User: The target is a tetratricopeptide repeat-containing protein from Archangiaceae, possibly one domain of it.

Target sequence: MRGRQRRTLDDLLREADLRENDGIFLRATALWKWALWLEPKRTELHERLASTYERMDLRIEAREHLRKAASHYTILGDVDRLVRTMERLQVLSPGK

Starting nanobody, numbered sequentially along the chain: EVQLVESGGGLVQAGGSLRLSCVASGIDISDDIMAWYRQPPGNERDWVATIFGDNIHYADSVKGRFTVSRDNAKNTLYLQMNSLEPEDTATYYCWDVDTNIWGQGTLVTVSS

A model of the two together, with the target as the first chain:
């Protein structure tokens, strides 16, 4: 364990937003991943990671996170988010 | 080579039924997220259904009329389409989300 005060989930999310807005994308992705490690069921964080990876022009990484989001939304039965995620996956698909 | 091949499309009268098949080769689709999409003439592709494990979801426009099933031994995904309407006329596509492979599509035409 680290020797420092443990950061709350809200602190990580707030800093990740700030770093993304500042264009510090690698830091933002690291913070989103840390938040996901703390709460793996926060499926919307996969969507945030995908958006940040898209800004970095990293299509493979972006697609990987959208696929993880789609699998979660399918299991949860969240049809609206599933369909929107599938539409984003189509845009990143080579066969469009 | 990895591919998905749809079949079973054709001309059918309104109220009729068709069963579409999507046969996968070069990949095992058993644990993948699989989807059916359709593209009506002159329109964009629309979501029809998604299957992942035992979880299956349908578009409201087809719910109760269409049924997705999978035969893992044959590496095949099915779409049973009942009570077909002219609005169901489209090219139907099978998509493996995990591998990002699309089939070539199979045309379904529903006449009045």
């Amino acid at each position: 364990m680290r020797g420092r005060q443990r950061r709350t989930l809200d602190d990580l999310l707030r800093e990740a937003d700030l770093r993304e807005n500042d264009g510090i994308f690698l830091r933002a992705t690291a913070l989103w991943k840390w938040a996901l490690w703390l709460e793996p069921k926060r499926t919307e964080l996969h969507e945030r990671l995908a958006s940040t990876y898209e800004r970095m022009d990293l299509r493979i990484e972006a697609r990987e996170h959208l696929r993880k989001a789609a699998s979660h939304y399918t299991i949860l039965g969240d049809v609206d988010r599933l369909v929107r995620t599938m539409e984003r996956l189509q845009v990143l698909s080579p066969g469009k | 080579e990895v591919q998905l091949v749809e079949s079973g499309g054709g001309l059918v009268q309104a109220g009729g039924s068709l069963r579409l098949s999507c046969v996968a080769s070069g990949i095992d689709i058993s644990d993948d997220i699989m989807a059916w999409y359709r593209q009506p003439p002159g329109n964009e592709r629309d979501w029809v259904a998604t299957i992942f494990g035992d979880n299956i979801h349908y578009a409201d426009s087809v719910k109760g009329r269409f049924t997705v099933s999978r035969d893992n031994a044959k590496n095949t995904l099915y779409l049973q389409m009942n009570s077909l309407e002219p609005e169901d006329t489209a090219t139907y596509y099978c998509w493996d989300v995990d591998t990002n492979i699309w089939g070539q599509g199979t045309l379904v035409t529903v006449s009045s």

Advisor: All structures and binding outcomes here are computed predictions, not laboratory measurements.

User: What does H57V do in the binder's CDR2?

Advisor: His57 lies against target Thr74, Gly77 and Val79 and hydrogen-bonds to the Thr74 backbone. The variant is a better predicted binder and becomes the running best. Val57 gives up the hydrogen bond but touches Thr74, Val79 and Leu82, so a compact, nonpolar side chain probably suits this greasy patch.

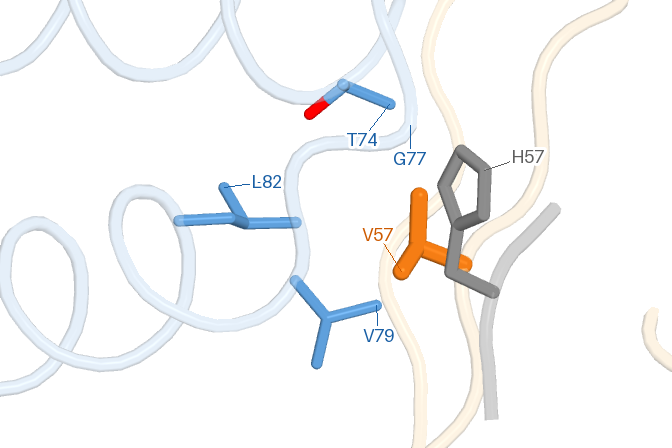
H57V near target Thr74, Val79 and Leu82, with the old side chain gray, the new one orange and target residues blue. The close-ups each come from a single predicted structure, whose polar contacts are dashed; the text goes by what most predictions agree on, which may be fewer bonds.

User: What about I33Y in CDR1?

Advisor: Ile33 rests on Arg67, Ala70 and Ser71 of a target helix. The modelled interaction gets weaker. Tyr33 keeps those partners and adds hydrogen bonds to Thr74 and the Ala70 backbone, but binder residues 50, 55 and 57 each lose a contact. Accommodating its polar tip may pull CDR2 out of place.

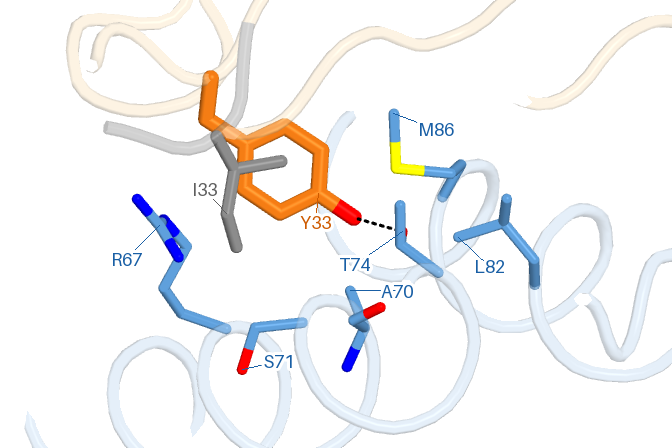
I33Y beside target Arg67, Ala70, Ser71 and Thr74.

User: And V57T, W95T and D98G together?

Advisor: Val57 touches target Thr74, Val79 and Leu82. In CDR3, Trp95 covers target Met86, Leu89 and Gln90, while Asp98 forms a salt bridge with Arg67. This variant is far inferior by the score, and the model finds no reliable placement for it. Lost nonpolar surface may contribute, but no single change can be blamed.

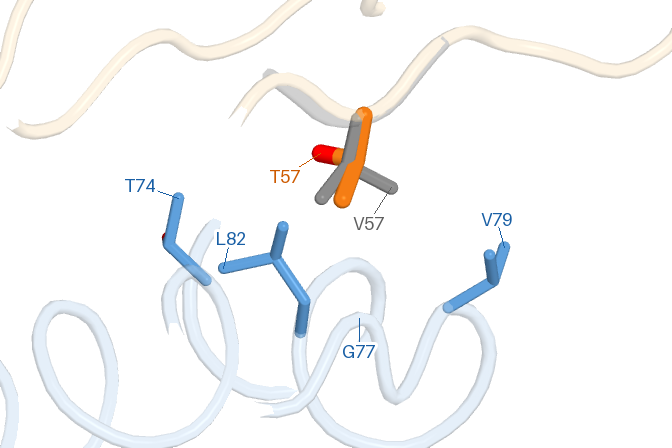
V57T laid onto the earlier design's pose, near target Thr74, Val79 and Leu82.

User: How does T50Q with N55L and D98Y fare?

Advisor: In CDR2, Thr50 meets target Leu82 and Asn55 meets Thr74 and Ile75, while Asp98 pairs with target Arg67. The result is a much poorer predicted binder. Its position on the target is too uncertain for contacts to explain why.

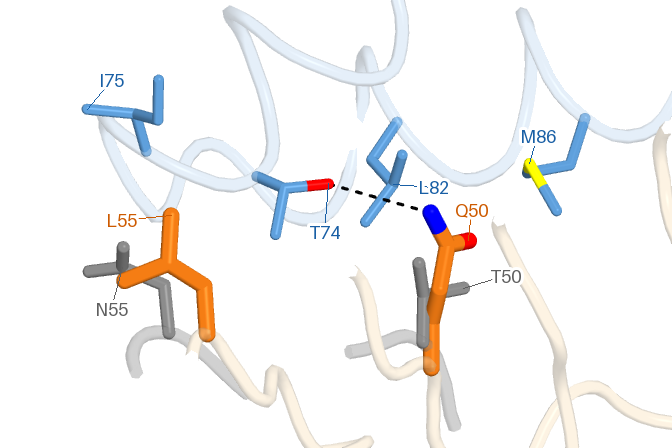
T50Q and N55L with target Thr74, Ile75, Leu82 and Met86.

User: What if the change is I33M?

Advisor: It replaces the isoleucine lying on target Arg67, Ala70 and Ser71. The modelled interaction gets stronger, and this is the new running best. Met33 holds the same partners, while binder Thr50 gains target Met86, Phe52 gains Arg67, and Val57 loses Val79. A flexible, unbranched side chain may let its neighbours settle more comfortably against the helix.

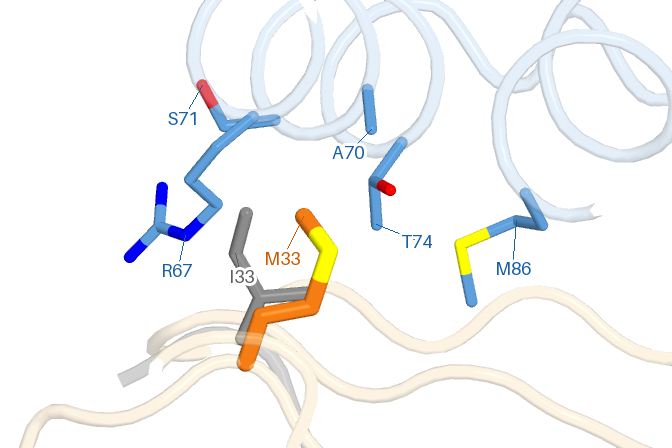
I33M beside target Arg67, Ala70 and Ser71.

User: What comes of A35Y, D98L and N100P?

Advisor: Ala35 in CDR1 only grazes target Met86, Asp98 pairs with Arg67, and Asn100 in CDR3 hydrogen-bonds to Arg63 and touches Pro94. By the score, the variant is far inferior. No dependable pose emerges. Tyrosine could crowd the interface and proline could distort the loop, but their effects cannot be separated.

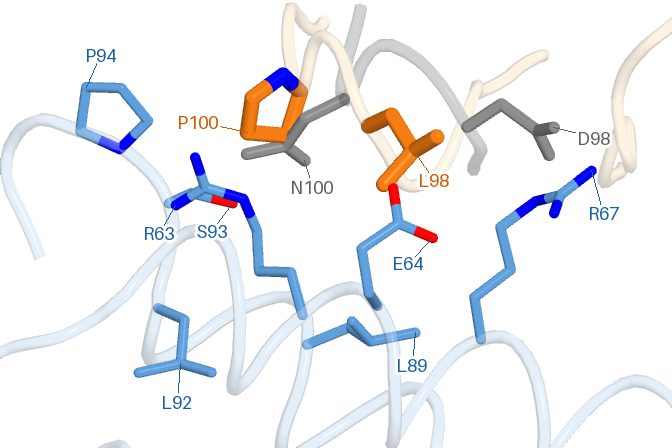
N100P and D98L near target Arg63, Arg67 and Pro94.

User: And M33L, F52L and V57F?

Advisor: Met33 sits on target Arg67, Ala70 and Ser71, Phe52 in CDR2 on Arg67, Ser71, Thr74 and Ile75, and Val57 on Thr74 and Leu82. The modelled interaction gets much weaker. Neither leucine reaches Arg67, and Phe57 spreads onto Gly77 and Val79 as binder Trp47 loses Val79. The ring at 57 may be too bulky, though it is not tested alone.

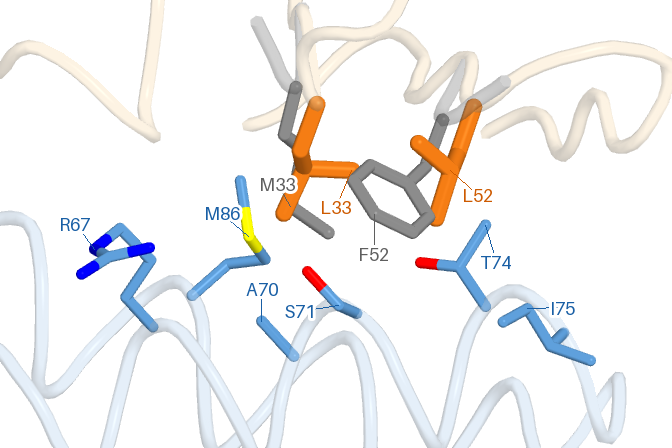
M33L and F52L along target Arg67, Ala70, Ser71, Thr74 and Ile75.

User: What happens with N100D?

Advisor: Asn100 hydrogen-bonds to target Arg63 and touches Pro94. Predicted binding is about the same, so the running best stays. Asp100 makes a salt bridge with Arg63 and a hydrogen bond to Ser93, but binder Thr50 loses target Leu82 and Met86. The gains and losses may simply cancel.

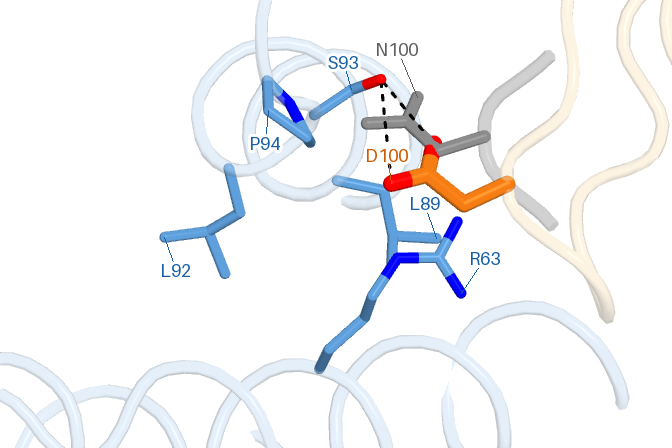
N100D near target Arg63, Ser93 and Pro94.

User: What about G53N in CDR2?

Advisor: Gly53 has no consistent contact with the target. The variant is level by the score and is not kept. Asn53 also finds no steady partner, which probably explains the indifference.

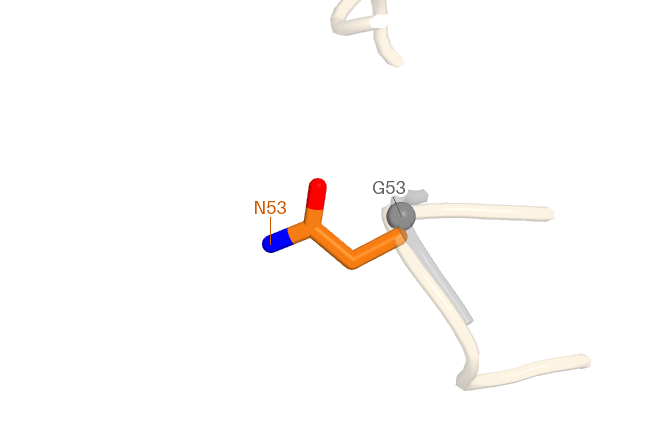
G53N, with no target residue close enough to be drawn.

User: How does T50F turn out?

Advisor: Thr50 sits against target Leu82 and Met86. The variant is a far poorer predicted binder. Phe50 keeps both and adds Thr74, but binder Phe52 loses Thr74 and Ile75, and Asn55 loses Ile75. The large ring likely props the rest of CDR2 away from the helix.

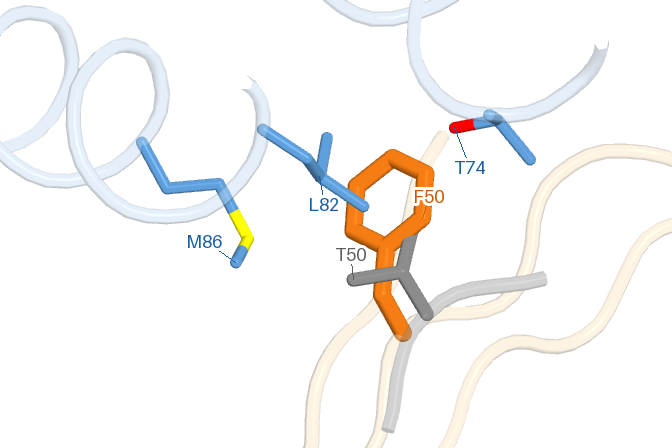
T50F among target Thr74, Leu82 and Met86.

User: And V57N?

Advisor: Val57 contacts target Thr74 and Leu82. With asparagine, the modelled interaction gets weaker. Asn57 recovers the hydrogen bond to the Thr74 backbone that histidine made, and touches Val79 and Leu82. That bond apparently does not repay placing a polar amide against nonpolar side chains.

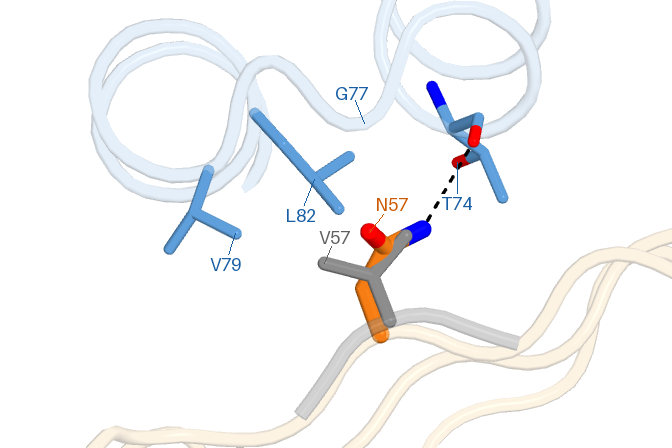
V57N near target Thr74, Val79 and Leu82.

User: What does N55S do?

Advisor: Asn55 leans on target Thr74 and Ile75. The modelled interaction is essentially unchanged, and asparagine stays. Ser55 touches the same pair, suggesting that the amide is not needed.

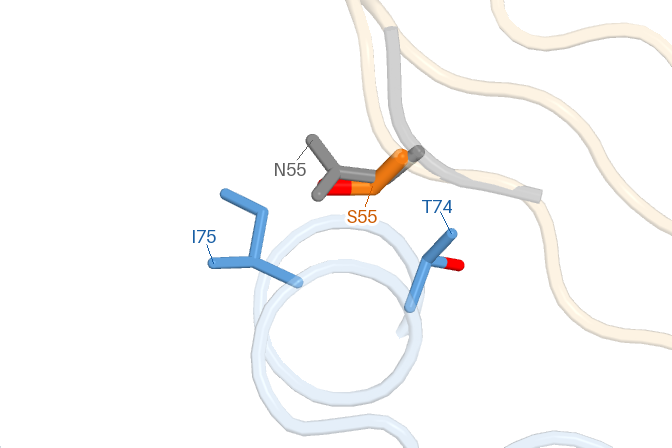
N55S beside target Thr74 and Ile75.

User: And N55V at the same position?

Advisor: Again the asparagine against target Thr74 and Ile75 is replaced. The variant is a comparable predicted binder and is not carried forward. Val55 touches only Thr74, while binder Val57 loses Leu82 and Asp98 gains a backbone hydrogen bond to target Arg63. Position 55 seems to accept polar and nonpolar residues alike.

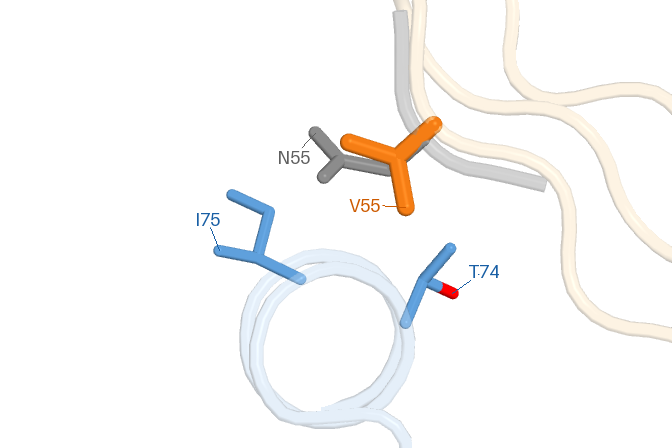
N55V beside target Thr74 and Ile75.

User: What about M33F, N55K and N100E together?

Advisor: Met33 contacts target Arg67, Ala70 and Ser71, Asn55 contacts Thr74 and Ile75, and Asn100 hydrogen-bonds to Arg63. The variant is about equal by the score, so the running best stands. Phe33 and Lys55 retain the old partners, and Glu100 forms a salt bridge with Arg63, again with no evident payoff. A ring seems tolerable at 33, at least in this combination.

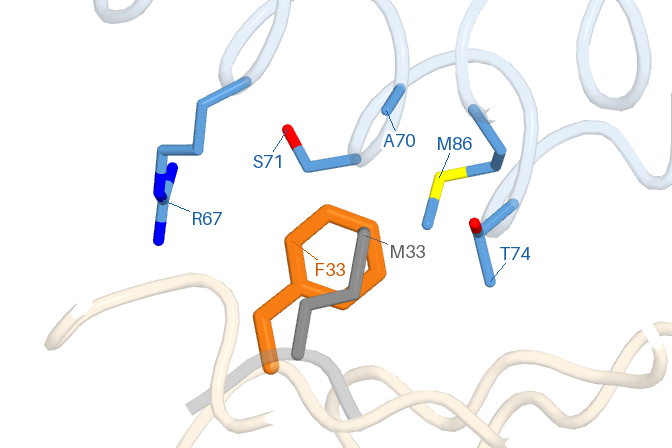
M33F beside target Arg67, Ala70 and Ser71.

User: How about D31W, N55G and Y58S?

Advisor: Asp31 in CDR1 just brushes target Arg67, Asn55 rests on Thr74 and Ile75, and Tyr58 in CDR2 hardly reaches Val79. The modelled interaction becomes much weaker. Trp31 finds no steady partner, Gly55 and Ser58 only skim the target, and binder Met33 loses Arg67. The contacts do not fully explain so large a drop, and altered loop shape may contribute.

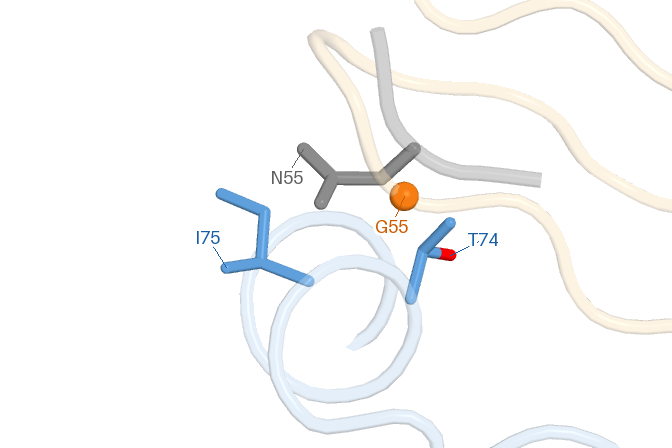
N55G near target Thr74 and Ile75.

User: What does V57Y give?

Advisor: It replaces the valine on target Thr74 and Leu82. This is a much poorer predicted binder. Tyr57 hydrogen-bonds to the Thr74 backbone and touches Gly77 and Val79 but misses Leu82, much as histidine did. Binder Met33 and Phe52 both lose Arg67, so the ring probably shifts the binder's seating.

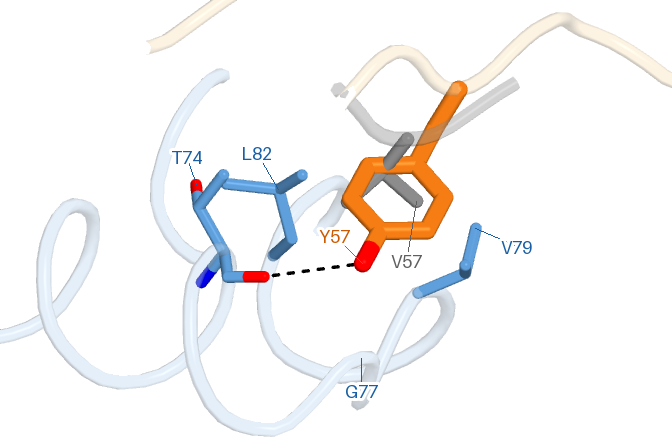
V57Y near target Thr74, Gly77, Val79 and Leu82.

User: And N55W, W95Y and N100L?

Advisor: Asn55 meets target Thr74 and Ile75, Trp95 covers Met86, Leu89 and Gln90, and Asn100 hydrogen-bonds to Arg63. The variant is far inferior by the score. Trp55 keeps its partners, but Tyr95 retains only Met86, and neither Leu100 nor the binder's Val97 backbone hydrogen-bonds to Arg63. A loosened CDR3 is a plausible cause, though no change is isolated.

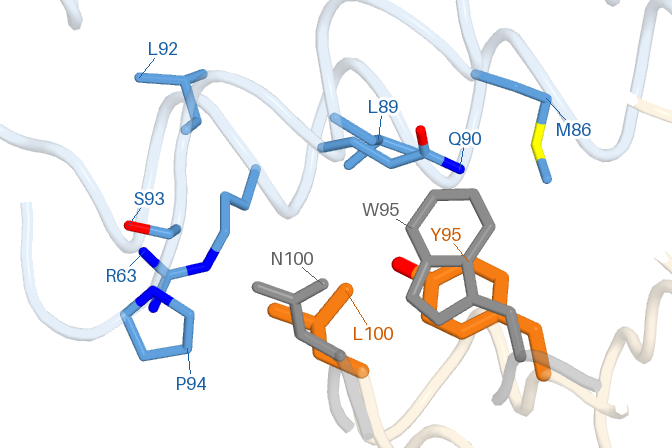
N100L and W95Y near target Arg63, Met86, Leu89 and Gln90.

User: What happens with F52L, W95F and D98H?

Advisor: Phe52 lies along target Arg67, Ser71, Thr74 and Ile75, Trp95 covers Met86, Leu89 and Gln90, and Asp98 pairs with Arg67. The modelled interaction gets stronger, making this the running best. Leu52 keeps Ser71 and Ile75, Phe95 moves to Ser93, and His98 barely reaches Arg67. In the binder's framework, Tyr37 gains contact with target Met86 and a hydrogen bond to its backbone, while Trp47 trades Val79 for Leu82.

The smaller side chains may let the framework sit better, but similar shifts appear in variants with no gain, so the contacts leave the result unexplained. None of these changes can be credited alone.

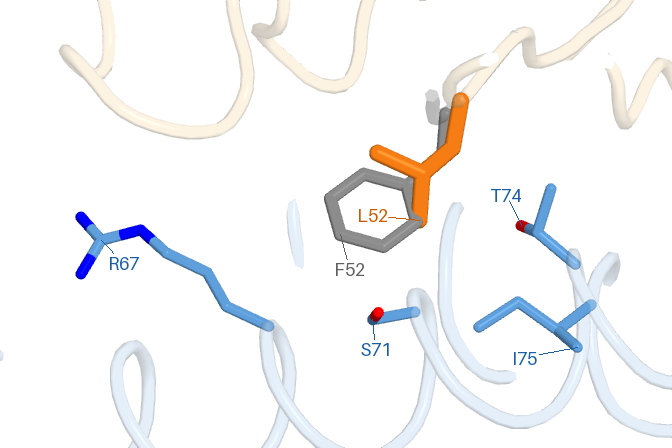
F52L beside target Arg67, Ser71, Thr74 and Ile75.

User: Which design is best overall?

Advisor: That last variant, carrying I33M, F52L, V57 from H57V, W95F and D98H, is a far better predicted binder than the start, with a confidently modelled interface.

Final sequence: EVQLVESGGGLVQAGGSLRLSCVASGIDISDDMMAWYRQPPGNERDWVATILGDNIVYADSVKGRFTVSRDNAKNTLYLQMNSLEPEDTATYYCFDVHTNIWGQGTLVTVSS

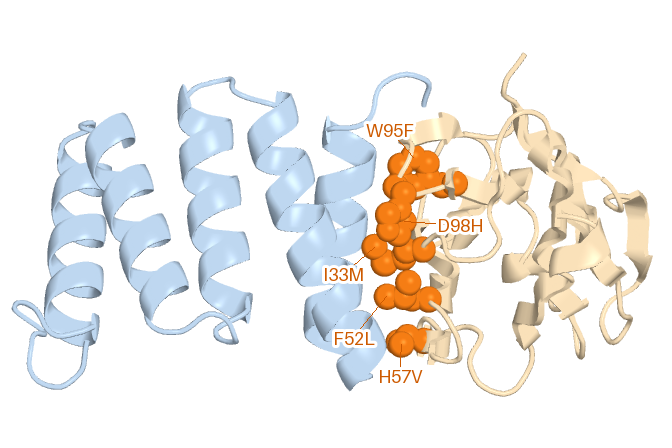
The final complex, with the target pale blue, the binder pale orange and side chains that differ from the start as orange spheres.

User: So what does this target want from a binder?

Advisor: The predictions favor close, largely nonpolar contact with its helices. Binder Met33 and Leu52 line the stretch from target Ala70 to Ile75, and Val57 meets Thr74, Val79 and Leu82. Framework Tyr37, Trp47 and Trp102 cover the face from target Leu82 to Gln90, though they are never varied. In CDR3, the Val97 backbone hydrogen-bonds to target Arg67, and Phe95 and Asn100 meet Ser93.

The clearest preferences are a compact, nonpolar residue at binder position 57, flexible methionine at 33, and threonine over phenylalanine at 50. Leu52, Phe95 and His98 are supported only as a set, while position 55 tolerates several substitutions.

The predictions argue against tyrosine at 33, a large ring at 50, and bulky or polar residues at 57. They also discourage adding polar bonds at the expense of fit: a salt bridge to target Arg63 brings no net gain, and the best design does without the one to Arg67.